Target: ribosomal silencing factor RsfS, from unclassified Candidatus Omnitrophota.

Target sequence: MAAKKKVTLGKTITGKEKALKILSFALGKKAQDPIIIDIRSLSHFCDYFILCSGTSQRHARAIYEEVIKSSKKNKIGIHHCENDSSSSWLLVDYYDIIMHIFTEESREFYGIERLWREAKRIRIPKKVLGNTEFNS

Starting nanobody, numbered sequentially rather than by an antibody scheme: QVQLQESGGGLVQPGGSLRLSCAASGSTSNIVAMGWYRQDPGKGRELVALISWLGKTRYAGSVKGRFTISRDNAKNTVYLEMSSLKPEDTAVYYCNAKAFDDSGRLENFWGQGTQVTVSS

Structure prediction before any mutation:
Amino acid sequence: MAAKKKVTLGKTITGKEKALKILSFALGKKAQDPIIIDIRSLSHFCDYFILCSGTSQRHARAIYEEVIKSSKKNKIGIHHCENDSSSSWLLVDYYDIIMHIFTEESREFYGIERLWREAKRIRIPKKVLGNTEFNS
Amino acid sequence: QVQLQESGGGLVQPGGSLRLSCAASGSTSNIVAMGWYRQDPGKGRELVALISWLGKTRYAGSVKGRFTISRDNAKNTVYLEMSSLKPEDTAVYYCNAKAFDDSGRLENFWGQGTQVTVSS
């Protein structure tokens, strides 16, 4: 039986709120086609995947670097970064959330969102997507 | 958690053919791509061919039209059919698999490498 854990607000963000904040960093660099996949029923350790695309390898790298920089500035802990020279599939691992940054071509090639087609998608508020300060 | 076993390398004359095989074992259900990289002495590994779990293929420009990657789904095995081989294709060829582990993390697994030598 799980006890209700009272979360100290403003100290540590988790779950959907954390995923949306991380996504907002990527959207600030014009990341394309964002989705958030709920994988909690499929994994004991990771709760969410965030997927997005850059329009080029250079753009995908810029998104990646911005996400890392903004995460550090906002004190969101990063476990691991995949930083290979190809820049076609970049990864930022936050323990409970893994952000995947692709070029459009690589996203179609690997098709990982089709691998989790049956998993629930998290709704991304319109304010986060394009009608907020995150777009500038 | 994924083990890769390569075979099929060797010595061949220019213009000849070889077939490389790579069998994956272990926790193979979350493999999203497999393929080959090759390495010249003193250089990094470069992509040769890759096949995704969806059957989509990707080739280095230098081998396109001469090499064909394919997959036997039942055996978790990928093949590289190499034809019209040139001395420039001489390298150690490494099998690669990209797979998600039980925690949802993406990992790269590598074989030990197999030598391909093209010379008269």

All structures and binding outcomes here are computed predictions, not assay measurements.

## Mutant 1: V32K, S52N

Binder Val32 in CDR1 rests against target Trp89. In CDR2, Ser52 lies against target Phe109 and hydrogen-bonds to its backbone. With both mutated, predicted affinity is much lower, and the starting design remains the running best. The complex cannot be modelled reliably, so no contacts are available to explain the drop.

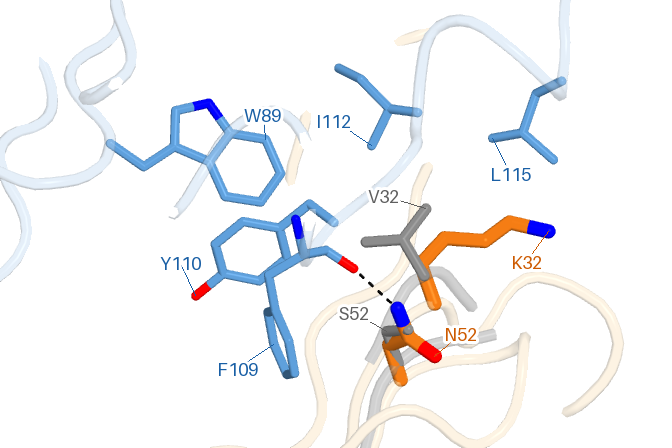
S52N and V32K near target Trp89, Phe109 and Tyr110, with old side chains gray, new ones orange and target residues blue. Throughout, dashed lines are the polar contacts of just the one model drawn; a bond that most other predictions lack is treated as absent in the text.

## Mutant 2: S52V, K56H

Binder Ser52 gives up its hydroxyl, and Lys56, which touches target Glu108 and Phe109, becomes histidine. Computed binding goes down. Val52 meets target Phe109 and Tyr110 without the backbone hydrogen bond, while His56 reaches only Phe109. Binder Arg58 also loses its bond to target Ser106. The added nonpolar contact probably cannot repay these polar losses.

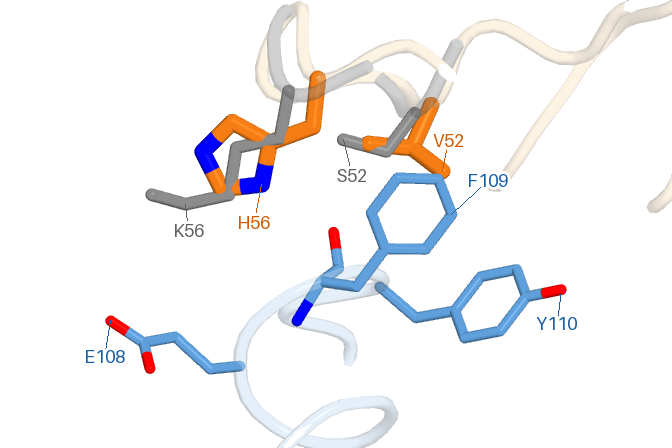
S52V and K56H with target Glu108, Phe109 and Tyr110.

## Mutant 3: S52D, R105L

Binder Ser52 changes along with Arg105 in CDR3, which forms a salt bridge with target Asp93 and bonds to the backbone of target Tyr95. The predicted effect is strongly negative. No trustworthy structure emerges. Placing a carboxylate by a backbone carbonyl or removing the salt bridge could each be costly.

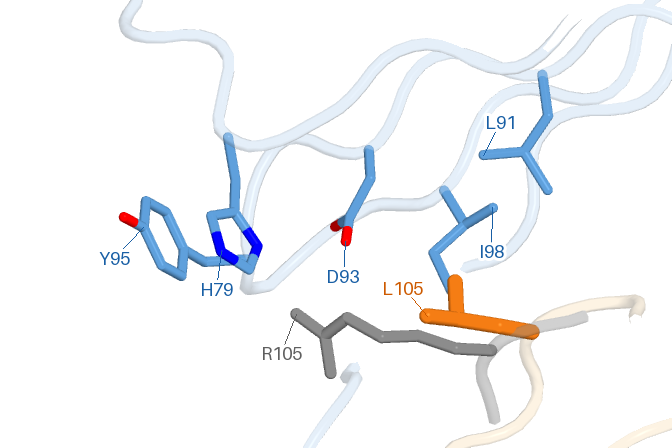
R105L with target Leu91, Asp93 and Tyr95.

## Mutant 4: R105K, L106I

These conservative mutations replace binder Arg105, the partner of target Asp93, and binder Leu106, which covers target Trp89 and Leu91. The pair is expected to reduce affinity. Ile106 keeps both neighbors, but Lys105 touches Asp93 with neither the salt bridge nor the bond to target Tyr95. Arginine's reach and multiple hydrogen-bond donors may matter beyond its charge.

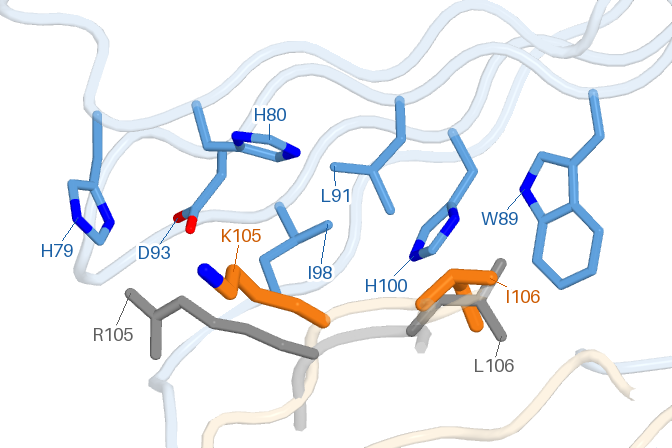
R105K and L106I with target Trp89, Leu91 and Asp93.

## Mutant 5: W53Y, L54N

In CDR2, Trp53 bonds to the backbone of target Tyr110 and leans on target Arg114 and Leu115. Binder Leu54 also touches Arg114. Predicted affinity is lower. Asn54 stays against Arg114, but Tyr53 retains only Leu115, suggesting that a phenol cannot reproduce the indole's breadth and hydrogen-bond geometry.

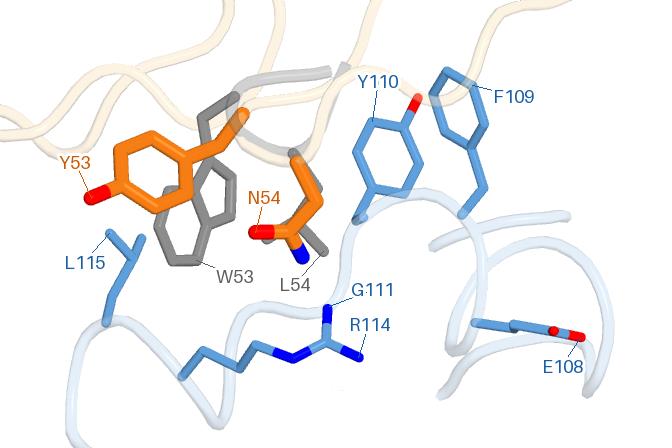
W53Y and L54N with target Tyr110, Arg114 and Leu115.

## Mutant 6: L54Q, L106I

Two binder leucines change: Leu54 beside target Arg114, and Leu106 over target Trp89 and Leu91. Computed binding is essentially unchanged, and neither mutation is kept. Gln54 adds a hydrogen bond to Arg114, while Ile106 loses Leu91. Unless these effects cancel, both are tolerated, which points toward R105K as the main cost in mutant 4.

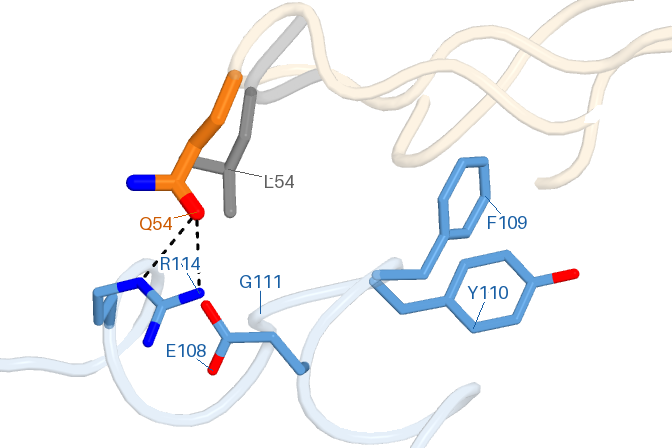
L54Q with target Phe109, Gly111 and Arg114.

## Mutant 7: S103G, G104W

In CDR3, Ser103 touches target Phe45 and bonds through its backbone to target Ser43. Binder Gly104 only grazes target Ser43, Phe49 and Ile98. Predicted affinity is higher, and this mutant becomes the running best. Gly103 preserves the backbone bond, and Trp104 spreads across target Leu42, Phe49, Leu115 and Trp116. Filling this hydrophobic patch is the likely gain, though the new glycine may help the loop accommodate the ring.

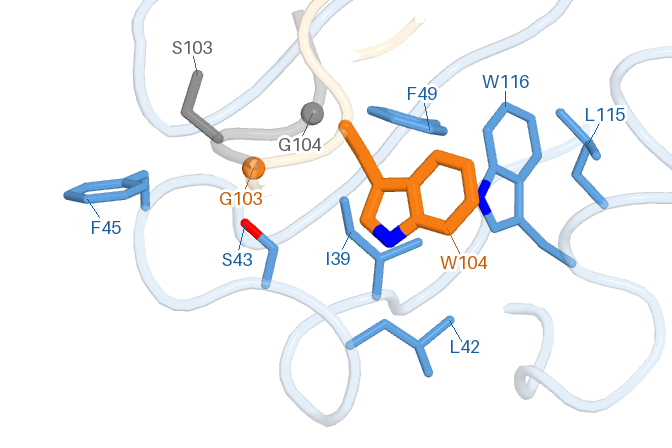
G104W and S103G with target Leu42, Ser43, Phe49, Leu115 and Trp116.

## Mutant 8: L106P, N108V

Binder Leu106 contacts target Trp89 and Leu91, while Asn108, later in CDR3, hydrogen-bonds to target Glu82. Computed binding goes up, so both mutations are carried forward. Pro106 sits against target Leu91 and Ile98, and Val108 hardly reaches Glu82. Binder Lys98 loses a salt bridge with target Asp84. These contacts do not explain the gain, although proline might stiffen the loop helpfully.

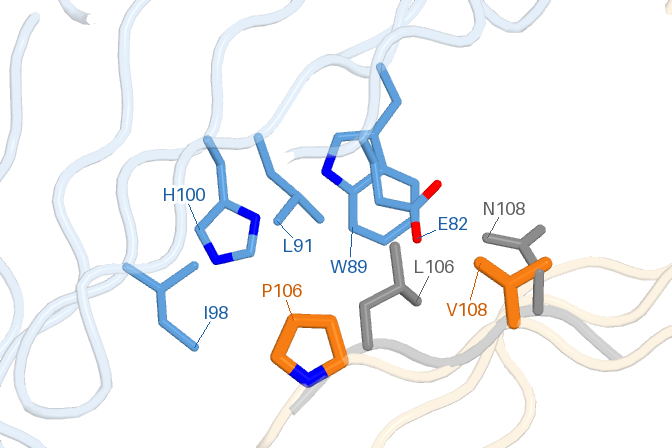
L106P and N108V with target Glu82, Leu91 and Ile98.

## Mutant 9: L50Q, P106Y

Leu50 in CDR2 touches target Phe109, and binder Pro106 lies on target Leu91 and Ile98. The predicted effect is positive, making this the running best. Gln50 contacts target Phe109 and Tyr110 and hydrogen-bonds to the latter, while Tyr106 spans target Glu82, Trp89 and Leu91. New hydrogen bonds also link binder Leu47, Lys56 and Arg58 to target Ser86, Glu108 and Tyr110, respectively. Both the richer polar network and the broader ring may contribute.

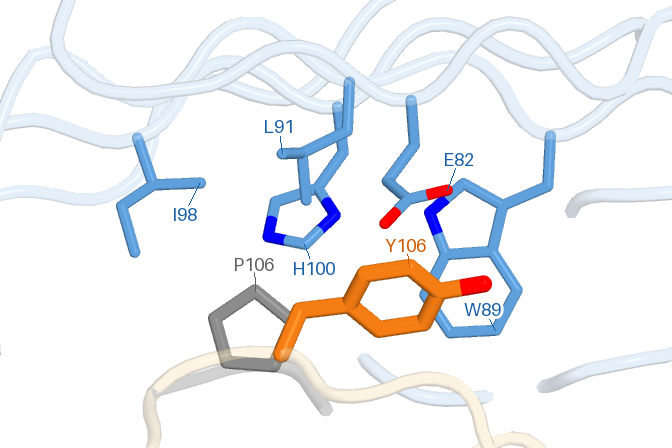
P106Y with target Glu82, Trp89 and Leu91.

## Mutant 10: S52I, L54S

Binder Ser52 still bonds to the backbone of target Phe109, and binder Leu54 flanks target Arg114. Replacing them is expected to reduce affinity. Like valine earlier, Ile52 touches target Phe109 and Tyr110 but lacks the hydrogen bond. Ser54 finds no lasting partner, probably because it is too short. Either loss could account for the result.

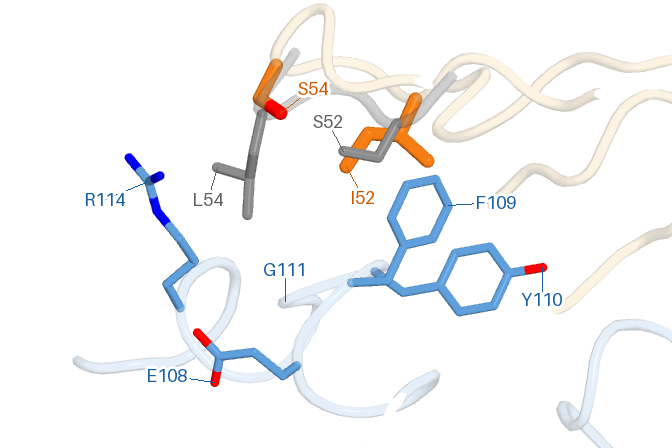
S52I and L54S with target Phe109, Tyr110 and Arg114.

## Mutant 11: K98L, R105Y

In the running best, CDR3 residue Lys98 again pairs with target Asp84 and runs alongside target Trp89 and Tyr110. Binder Arg105 pairs with target Asp93. Computed binding goes down sharply. Leu98 keeps the aromatic contacts and Tyr105 shifts to target His80 and Leu91, but both salt bridges vanish. Framework Tyr37 and Leu47 also lose their bonds to target Asp84 and Ser86. Leaving both aspartates without their partners is a plausible cause.

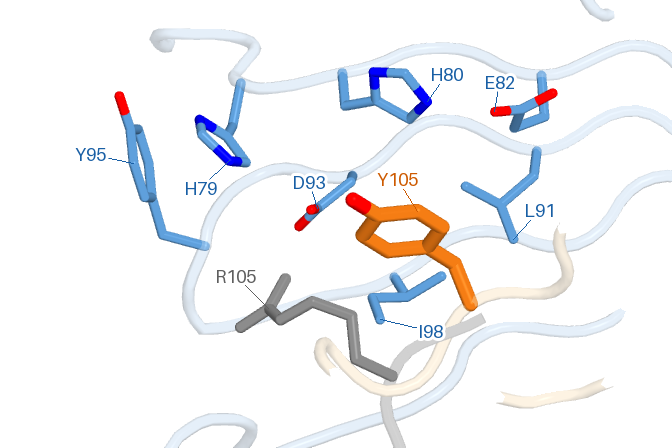
R105Y with target His80, Leu91, Asp93 and Tyr95.

## Mutant 12: K98A, F100W

Binder Lys98, the partner of target Asp84, is shortened. Binder Phe100, nestled among target Trp89, His100, Ile112, Leu115 and Trp116, is enlarged. Predicted affinity is lower. Trp100 keeps the same neighbors, whereas Ala98 makes no stable contact and the side-chain bond between binder Tyr37 and target Asp84 is lost. The missing lysine seems the likelier cause, though it is not tested alone.

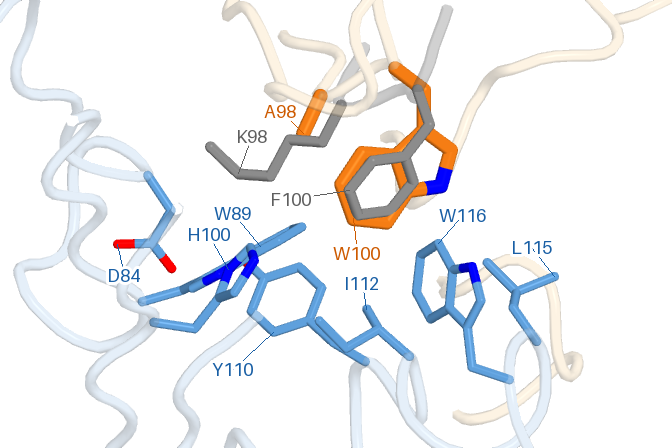
F100W and K98A with target Asp84, Trp89, Ile112 and Trp116.

## Mutant 13: R58K, G103S

Arg58 in CDR2 rests on target Phe109 and bonds to target Ser106, Tyr110 and the Ser87 backbone. Binder Gly103 bonds to target Ser43. The predicted effect is about neutral, and the running best stands. Lys58 keeps only Ser87 and Phe109, so the other bonds appear dispensable. Ser103 makes the same backbone bond as glycine, supporting Trp104 as the source of the gain in mutant 7.

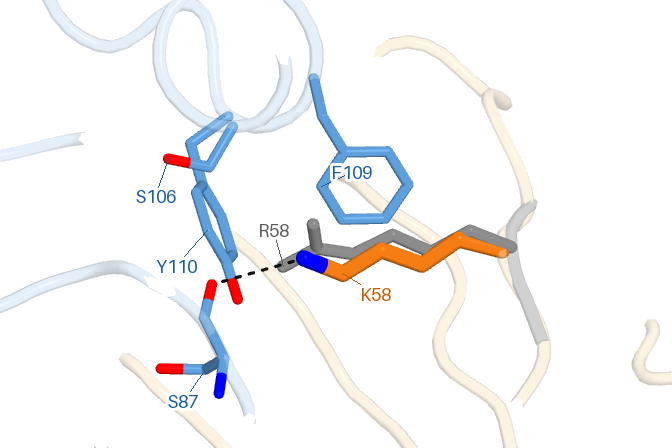
R58K with target Ser87, Ser106, Phe109 and Tyr110.

## Mutant 14: W104V, V108N

Binder Trp104 covers target Leu42, Phe49, Leu115 and Trp116, while binder Val108 just brushes target Glu82. Computed binding goes down. Val104 touches target Ile39, Ser43 and Phe49 but misses the rest of the patch, and binder Gly103 loses its backbone bond. Asn108 remains peripheral. Valine is probably too small to stand in for the indole.

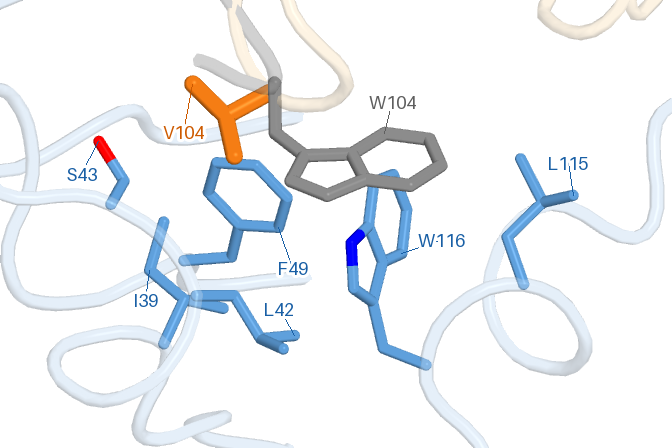
W104V with target Ile39, Leu42, Phe49 and Trp116.

## Mutant 15: K98Y, V108I

An aromatic ring replaces binder Lys98, which pairs with target Asp84, and binder Val108 grows slightly near target Glu82. The combination is expected to reduce affinity greatly. Tyr98 still meets target Trp89 and Tyr110, and Ile108 now touches Asp84, but the salt bridge and the framework bonds from Tyr37 and Leu47 are gone. As with leucine and alanine at position 98, Asp84 seems to need the positive charge.

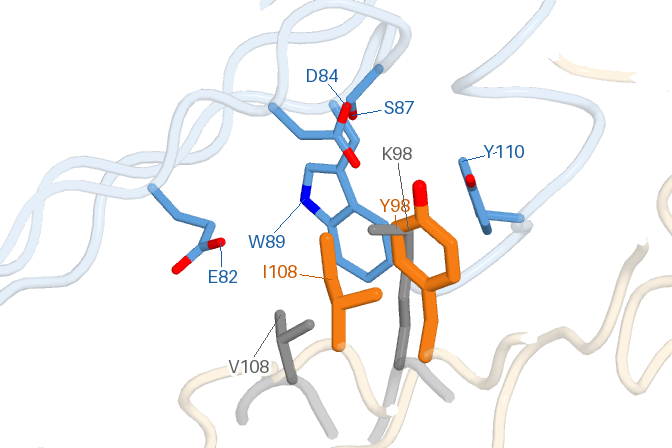
K98Y and V108I with target Glu82, Asp84, Trp89 and Tyr110.

## Mutant 16: S52D, V108T

The mutations fall on binder Ser52, bonded to the backbone of target Phe109, and binder Val108, at the edge of target Glu82. Predicted affinity is far lower. Asp52 remains against Phe109 without the hydrogen bond, and the framework bonds to target Asp84 and Ser86 disappear. Thr108 is still marginal, so the likelier problem is a carboxylate where a hydrogen-bond donor fits.

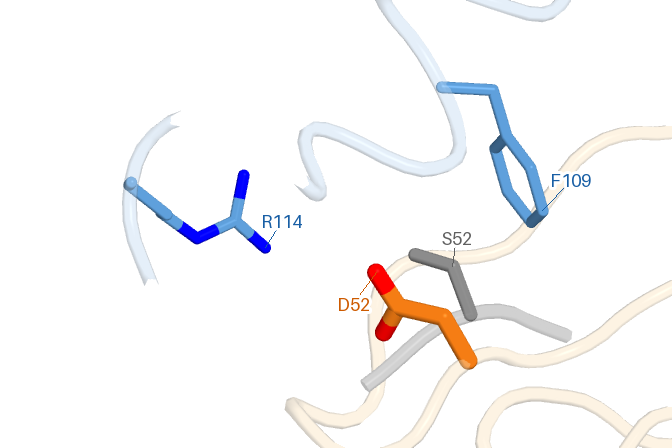
S52D with target Phe109 and Arg114.

## Mutant 17: L54D, F100V

Binder Leu54 borders target Arg114, and binder Phe100 fills the space among target Trp89, His100, Ile112, Leu115 and Trp116. The predicted effect is large and negative. Asp54 gains a salt bridge with Arg114, but Val100 reaches only Trp116. Binder Ser52 also loses its hydrogen bond, and binder Trp53 leaves Arg114. The new charge pair apparently cannot offset the lost aromatic burial and may itself disturb CDR2.

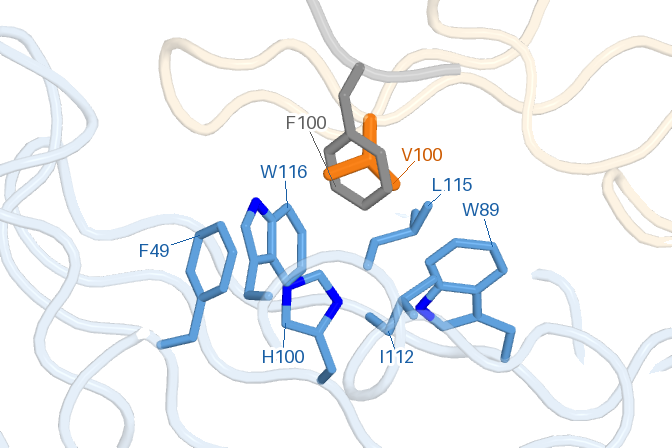
F100V with target Trp89, His100, Ile112, Leu115 and Trp116.

## Final design

The overall best is mutant 9, which carries L50Q, S103G, G104W, L106Y and N108V relative to the start. Its predicted affinity is much higher than that of the starting design, and its interface is modelled with confidence.

Final sequence: QVQLQESGGGLVQPGGSLRLSCAASGSTSNIVAMGWYRQDPGKGRELVAQISWLGKTRYAGSVKGRFTISRDNAKNTVYLEMSSLKPEDTAVYYCNAKAFDDGWRYEVFWGQGTQVTVSS

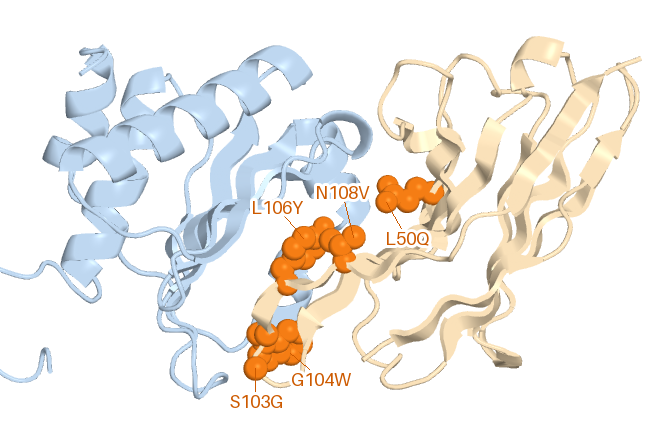
The whole final complex, with the target pale blue, the binder pale orange and side chains that differ from the start as orange spheres.

## What this target wants from a binder

Mutations always come in pairs here, so preferences at single positions are inferences.

The predictions favor large aromatic side chains in CDR3. Binder Phe100 and Trp104 share the hydrophobic surface around target Leu115 and Trp116, and binder Tyr106 covers target Trp89 and Leu91. They also favor two well-placed positive charges: binder Lys98 for target Asp84, backed by framework Tyr37, and binder Arg105 for target Asp93, where lysine appears inadequate.

In CDR2, the favored side chains are hydrogen-bond donors that fit against target Phe109 and Tyr110: a small serine at 52, tryptophan at 53 and glutamine at 50. There seems to be room in the binder for glutamine at 54, lysine at 58 and serine at 103, while position 108 makes little contact.

The predictions argue against shrinking binder residues 100 or 104, neutralizing 98 or 105, or replacing Ser52, especially with aspartate. A new contact elsewhere does not rescue computed binding in any mutant that makes one of these changes.